# Design review: a nanobody against a phage protein

Target, a phage protein: MKKLLKGYPFMRVPLFESGDIVFCHSWQQWKVLHARLDIYSGEEGSNGMSRTVSSKSGVLHIIGVFNDKNSTLAHECAHVAFDICHRVGVDVSTGEANETFCYLISRLVEFCEKYRQAQTGEYAAMK

Starting nanobody, numbered sequentially along the chain: QVQLQESGGGLVQPGGSLRLSCAASGFTFSKYVMYWVRQAPGEGREWVSVISARRGLAYYADSVKGRFTIARDNVKNTLYLLMDSLKSDDTAVYYCAAVGPYDDLWDEGSHWGQGTQVTVSS

All structures and binding outcomes below are predictions drawn from a modelled interface, and none was measured.

## S52T/R55P

Computed binding went down with S52T/R55P, and the starting nanobody remained the working design. Both CDR2 residues had hydrogen-bonded to target Asp38, Ser52 through its side chain and Arg55 through its backbone, while Ser52 also rested against target Ala35. The mutant could not be placed reliably on the target. Proline lacks a backbone NH and threonine adds a methyl group, so either may have disturbed the bonding around Asp38.

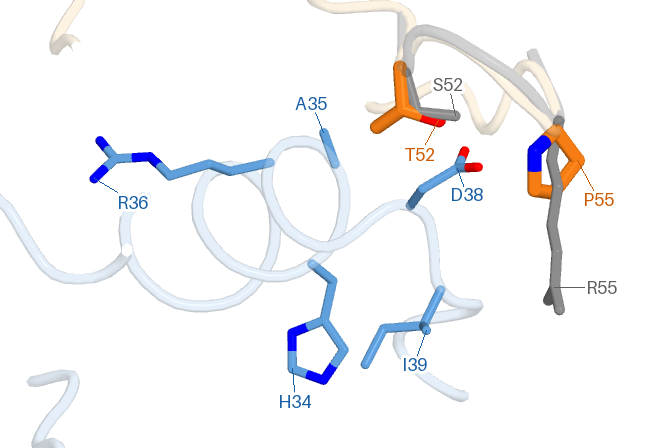
S52T/R55P is overlaid on the earlier pose near target Ala35 and Asp38, with old side chains in gray, new ones in orange and target residues in blue. In every panel, a dashed line is a polar contact in that particular model; the text goes by what most predictions agree on, which may be fewer bonds.

## R54Q/Y59F/P101E

Predicted affinity was lower for R54Q/Y59F/P101E, which was dropped. In CDR2, Arg54 had formed a salt bridge with target Asp38, and Tyr59 had lain against target Lys31, His34, Ala35 and Ser41 while hydrogen-bonding to the backbone of Ile39 and Ser41. Pro101 in CDR3 had only grazed target Leu4. Phenylalanine keeps the ring but lacks the bonding hydroxyl, a plausible cost, although the mutant's position was uncertain and the three effects could not be separated.

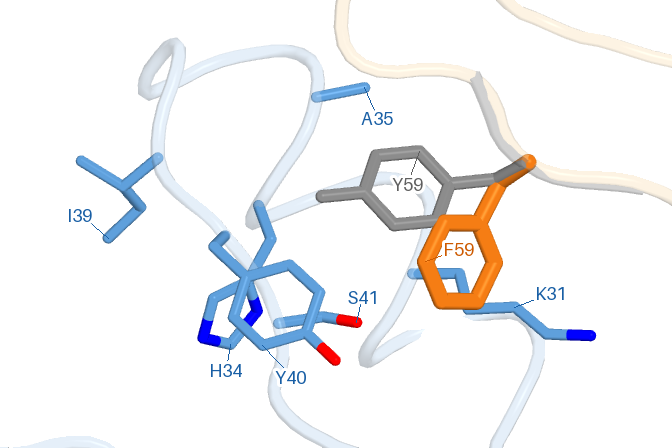
Y59F is superimposed on the earlier pose among target Lys31, His34, Ala35, Ile39 and Ser41.

## G100N

The single mutation G100N was predicted to weaken binding, leaving the working design unchanged. Gly100 in CDR3 had made no consistent contact with the target, and the mutant gave no dependable binding geometry, so contacts did not explain the result.

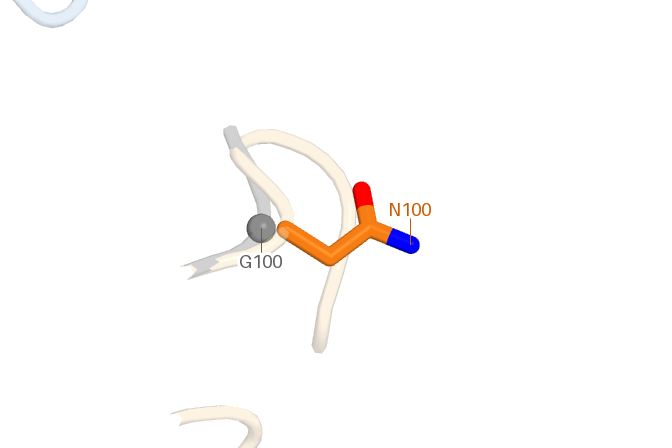
G100N is overlaid on the earlier pose, with no target residue near enough to draw.

## Y35P/R55S

The modelled interface deteriorated with Y35P/R55S, and neither mutation was kept. Tyr35 in CDR1 had lightly touched target Val32, and binder Arg55 had leaned on target Asp38 as well as bonding to it. The mutant's placement was unresolved. Serine can still make a backbone hydrogen bond but offers less surface, while proline may have distorted the strand carrying position 35.

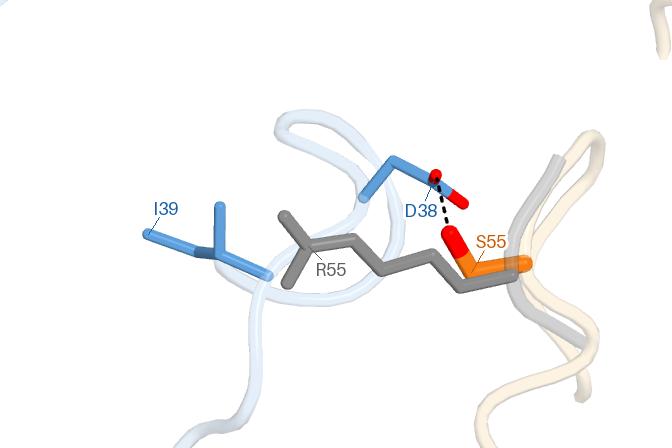
R55S is shown beside target Asp38 and Ile39.

## P101Y/D107K

P101Y/D107K was predicted to destabilize the complex and was set aside. In CDR3, Asp107 had formed a salt bridge with target Lys6, so lysine put a positive charge where a negative one had been paired. Tyrosine may also have been too large for the space beside target Leu4. Without a trustworthy model of the bound mutant, both explanations remained tentative.

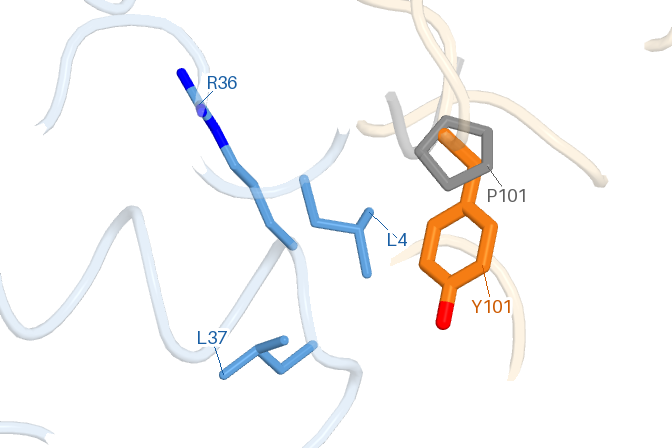
P101Y is shown with target Leu4, Arg36 and Leu37.

## V33D/R54N/Y59M

With V33D/R54N/Y59M, computed binding fell, and the starting sequence stayed in place. Val33 in CDR1 had brushed target Ala35 and Arg36. The CDR2 mutations removed the charge that paired with target Asp38, along with the ring and hydroxyl that engaged the target between Lys31 and Ser41. No convincing bound arrangement emerged, and either these losses or partial burial of the new aspartate could have been responsible.

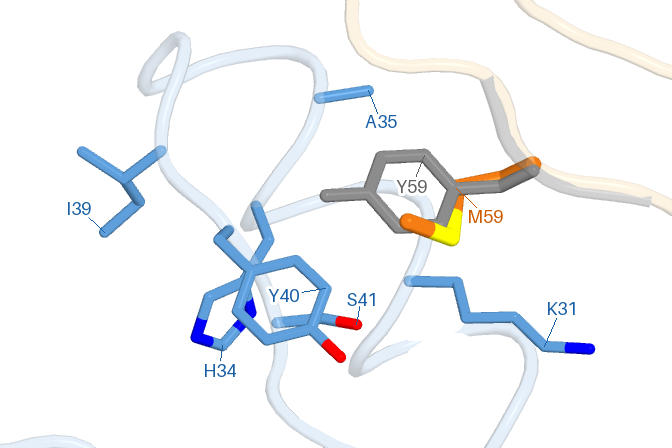
Y59M is laid over the earlier pose near target Lys31, His34, Ala35 and Ser41.

## P101V/Y102F

Predicted affinity was higher for P101V/Y102F, which became the working design. Val101 in CDR3 sat against target Leu4, which proline had scarcely reached. Its neighbour moved the other way: Tyr102 had rested on target Lys3 and Leu4, whereas Phe102 only skimmed them. A better hydrophobic fit between valine and leucine was a reasonable explanation, but neither mutation was tested alone.

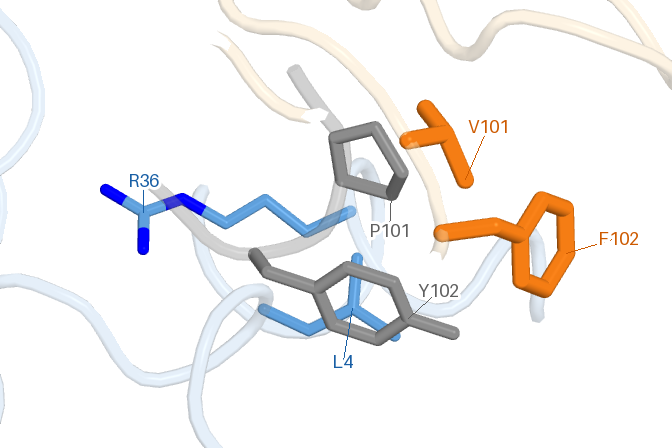
P101V/Y102F is shown near target Leu4 and Arg36, with the old binder laid onto the new pose.

## D103Q/L105W/S110D

The CDR3 mutant D103Q/L105W/S110D was predicted to weaken binding and was not retained. Trp105 lay against target Met1 and Leu4, where leucine had only grazed Lys3. However, Gln103 lost a light contact with target Lys3, and Asp110 lost serine's hydrogen bond to the backbone of target Met126. The nanobody also shifted on the target, suggesting that the new packing came at the expense of fit elsewhere.

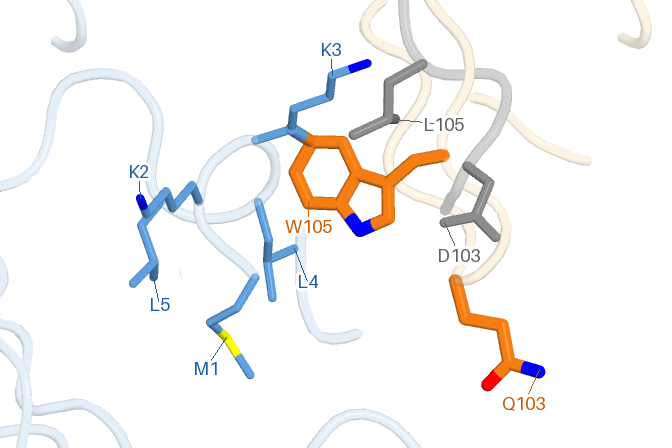
D103Q and L105W appear beside target Met1 through Leu5, with the old binder superimposed on the new pose.

## R54K/G100N/W106E

The modelled interface improved with R54K/G100N/W106E, and all three mutations were carried forward. At binder position 54, a backbone hydrogen bond to target Asp38 replaced the salt bridge. In CDR3, Asn100 and Glu106 each lightly touched target Lys3, where their predecessors had made no lasting contact, and Asp103 gained a hydrogen bond to the backbone of target Met1.

Glutamate may have suited the target's lysine-rich N-terminal segment. Since G100N alone had been unfavorable in the starting sequence, its effect either depended on its neighbours or was outweighed here.

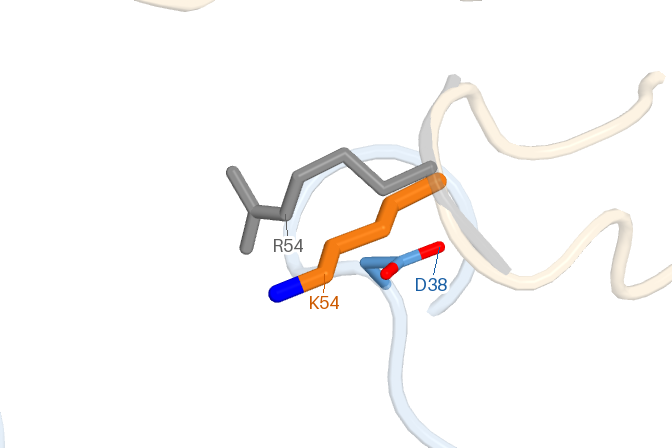
R54K is shown next to target Asp38.

## K54Y/D104W

Computed binding dropped sharply with K54Y/D104W, which was discarded. Binder Lys54 had bonded to target Asp38 through its backbone. Asp104 in CDR3, originally paired with target Arg36, no longer had a persistent partner, so lost contacts alone hardly explained so large a fall. The mutant could not be positioned with confidence, and the bulky aromatics may have crowded the interface or reshaped the loops.

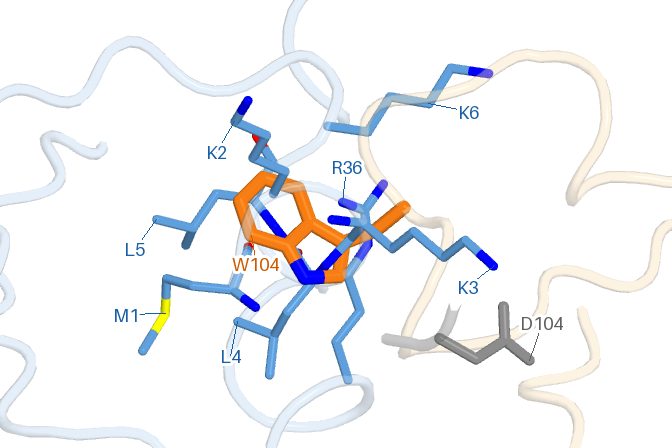
D104W is overlaid on the earlier pose with target Met1 through Lys6 and Arg36.

## F102Q

Predicted affinity was essentially unchanged by F102Q, so the working design kept phenylalanine. A faint contact between this CDR3 position and target Lys3 became a hydrogen bond from the binder backbone. That such different side chains fared alike suggested the ring contributed little.

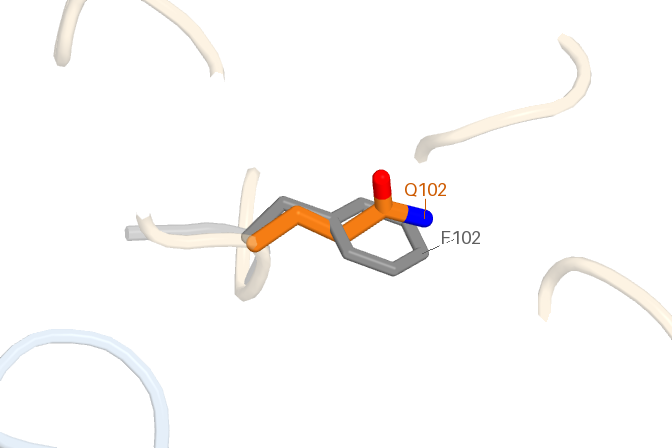
F102Q is shown with no target residue close enough to include.

## Y59H

Y59H was predicted to destabilize the complex, and tyrosine stayed. Binder His59 still lay against target Lys31, Ala35 and Ser41, added Tyr40 and hydrogen-bonded to Ser41, but tyrosine's bonds to the backbone of Ile39 and Ser41 were gone. New contacts from binder Val33 to target Ala35 and Arg36, and from the backbone of binder Glu108 to target Lys6, did not compensate. Histidine was probably too short to replace the tyrosine hydroxyl, a reading consistent with the phenylalanine and methionine mutants.

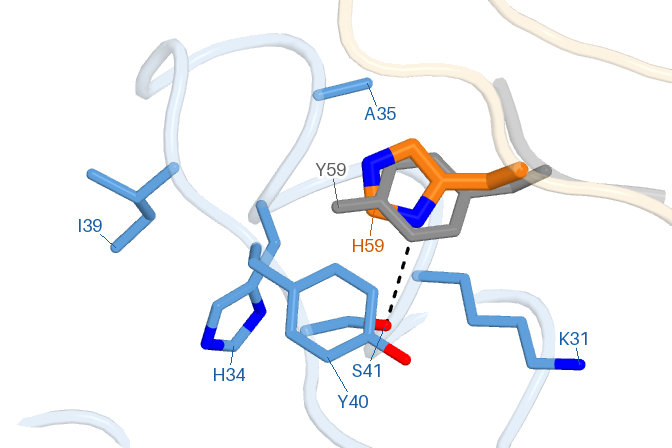
Y59H is shown among target Lys31, Ala35, Ile39, Tyr40 and Ser41.

## K54I

Computed binding went up with K54I, which joined the working design. Ile54 kept the backbone hydrogen bond to target Asp38 and also nestled against that residue. Elsewhere in CDR2, Ala53 gained its own backbone bond to Asp38, and Tyr59 regained contact with target His34. A positive charge was evidently dispensable here, and the branched side chain may have settled the loop around the aspartate.

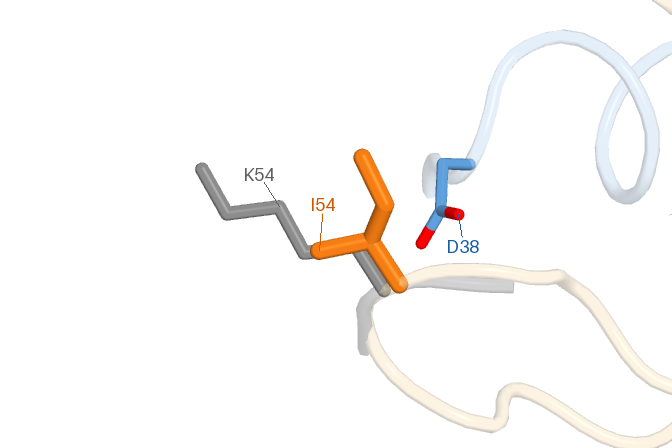
K54I is shown beside target Asp38.

## S110D

The modelled interface held about level with S110D, and serine was retained. At this CDR3 position, a slight touch on target Met126 gave way to a salt bridge with target Lys6. Exposed ion pairs often barely repay the cost of shedding water, which may explain why this one brought no clear gain.

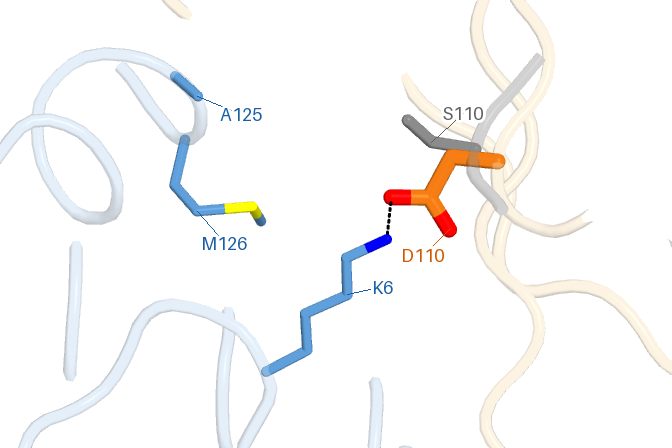
S110D is shown with target Lys6, Ala125 and Met126.

## G56Y/V101I/S110G

G56Y/V101I/S110G had lower predicted affinity and was rejected. Tyr56 in CDR2 only brushed target Asp38, as glycine had, and Ile101 in CDR3 met target Leu4 and Arg36, as valine had. Binder Gly110 lost the light contact with target Met126. Elsewhere, binder Asp103 gained packing and a hydrogen bond with target Lys3, while binder Tyr59 lost its contact with target His34. The larger side chains found no new partners, but no single mutation could be blamed.

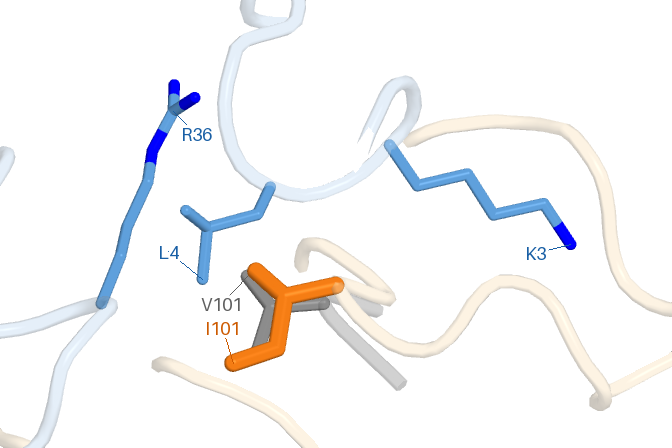
V101I is shown near target Lys3, Leu4 and Arg36.

## R55N/A97I/E108Q

R55N/A97I/E108Q was predicted to weaken binding greatly and was not adopted. Binder Arg55 had supplied packing and a backbone bond to target Asp38. In CDR3, Ala97 had just reached target Met126, and Glu108 had skimmed target Lys3 and Lys6. The mutant had no reliable bound structure. Disturbance of CDR2, crowding at the base of CDR3 and loss of a negative charge near the lysines were all possible causes.

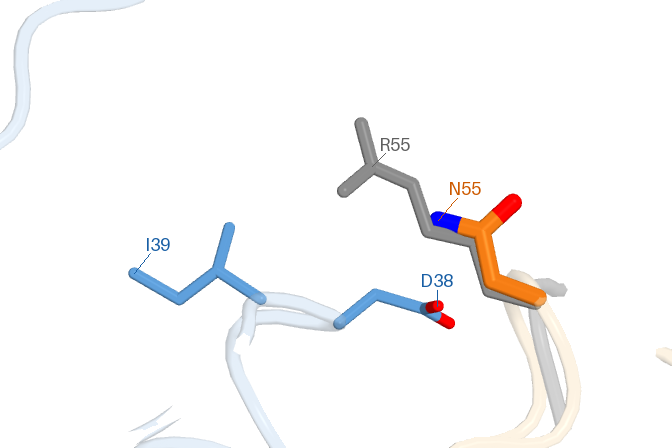
R55N is superimposed on the earlier pose beside target Asp38 and Ile39.

## The design carrying R54I/G100N/P101V/Y102F/W106E

The best design was the one reached with K54I. Its predicted affinity was far higher than that of the starting nanobody, although its interface was modelled with only moderate confidence.

Final sequence: QVQLQESGGGLVQPGGSLRLSCAASGFTFSKYVMYWVRQAPGEGREWVSVISAIRGLAYYADSVKGRFTIARDNVKNTLYLLMDSLKSDDTAVYYCAAVNVFDDLEDEGSHWGQGTQVTVSS

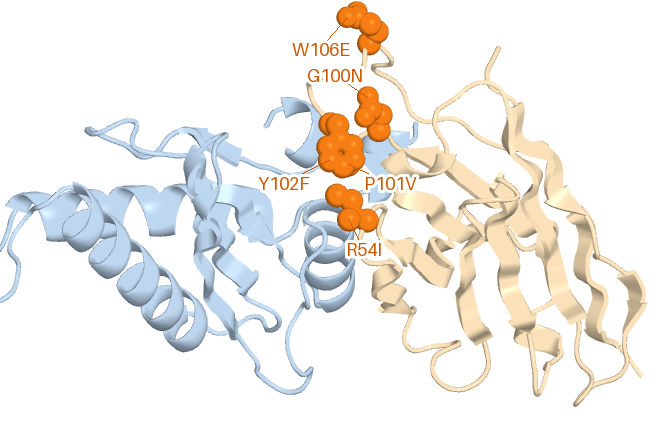
The final complex is shown with the target in pale blue, the binder in pale orange and the side chains that differ from the start as orange spheres.

## What the predictions favored

The predictions favored a CDR2 that surrounded target Asp38 with hydrogen bonds, from the small Ser52 side chain and the backbone of residues 53 to 55. Isoleucine outperformed lysine at binder position 54. Every mutant replacing Arg55 fared worse, though each carried other mutations. Position 59 favored tyrosine, with its ring on the target helix and its hydroxyl reaching the backbone of the following loop.

Binder Tyr35, Trp47 and Val50 covered the helix around target Val32, while Tyr35, Val37 and Trp112 met target Met126, and binder Asp62 paired with target Lys31. These largely untested contacts argued for keeping that mostly hydrophobic face and its flanking acid. In CDR3, the favored combination put a compact valine at 101 against target Leu4 and Arg36, with hydrogen bonds from residues 102, 103 and 105 to target Met1 and Lys3. Positions 102 and 110 tolerated glutamine and aspartate, respectively.

The mutations to avoid were replacements of binder Tyr59 and, on the weaker evidence of combined mutants, prolines at 35 or 55, charge reversal at 107 and new bulky aromatics in CDR2 or CDR3. Overall, the models favored close packing and backbone hydrogen bonding over added salt bridges.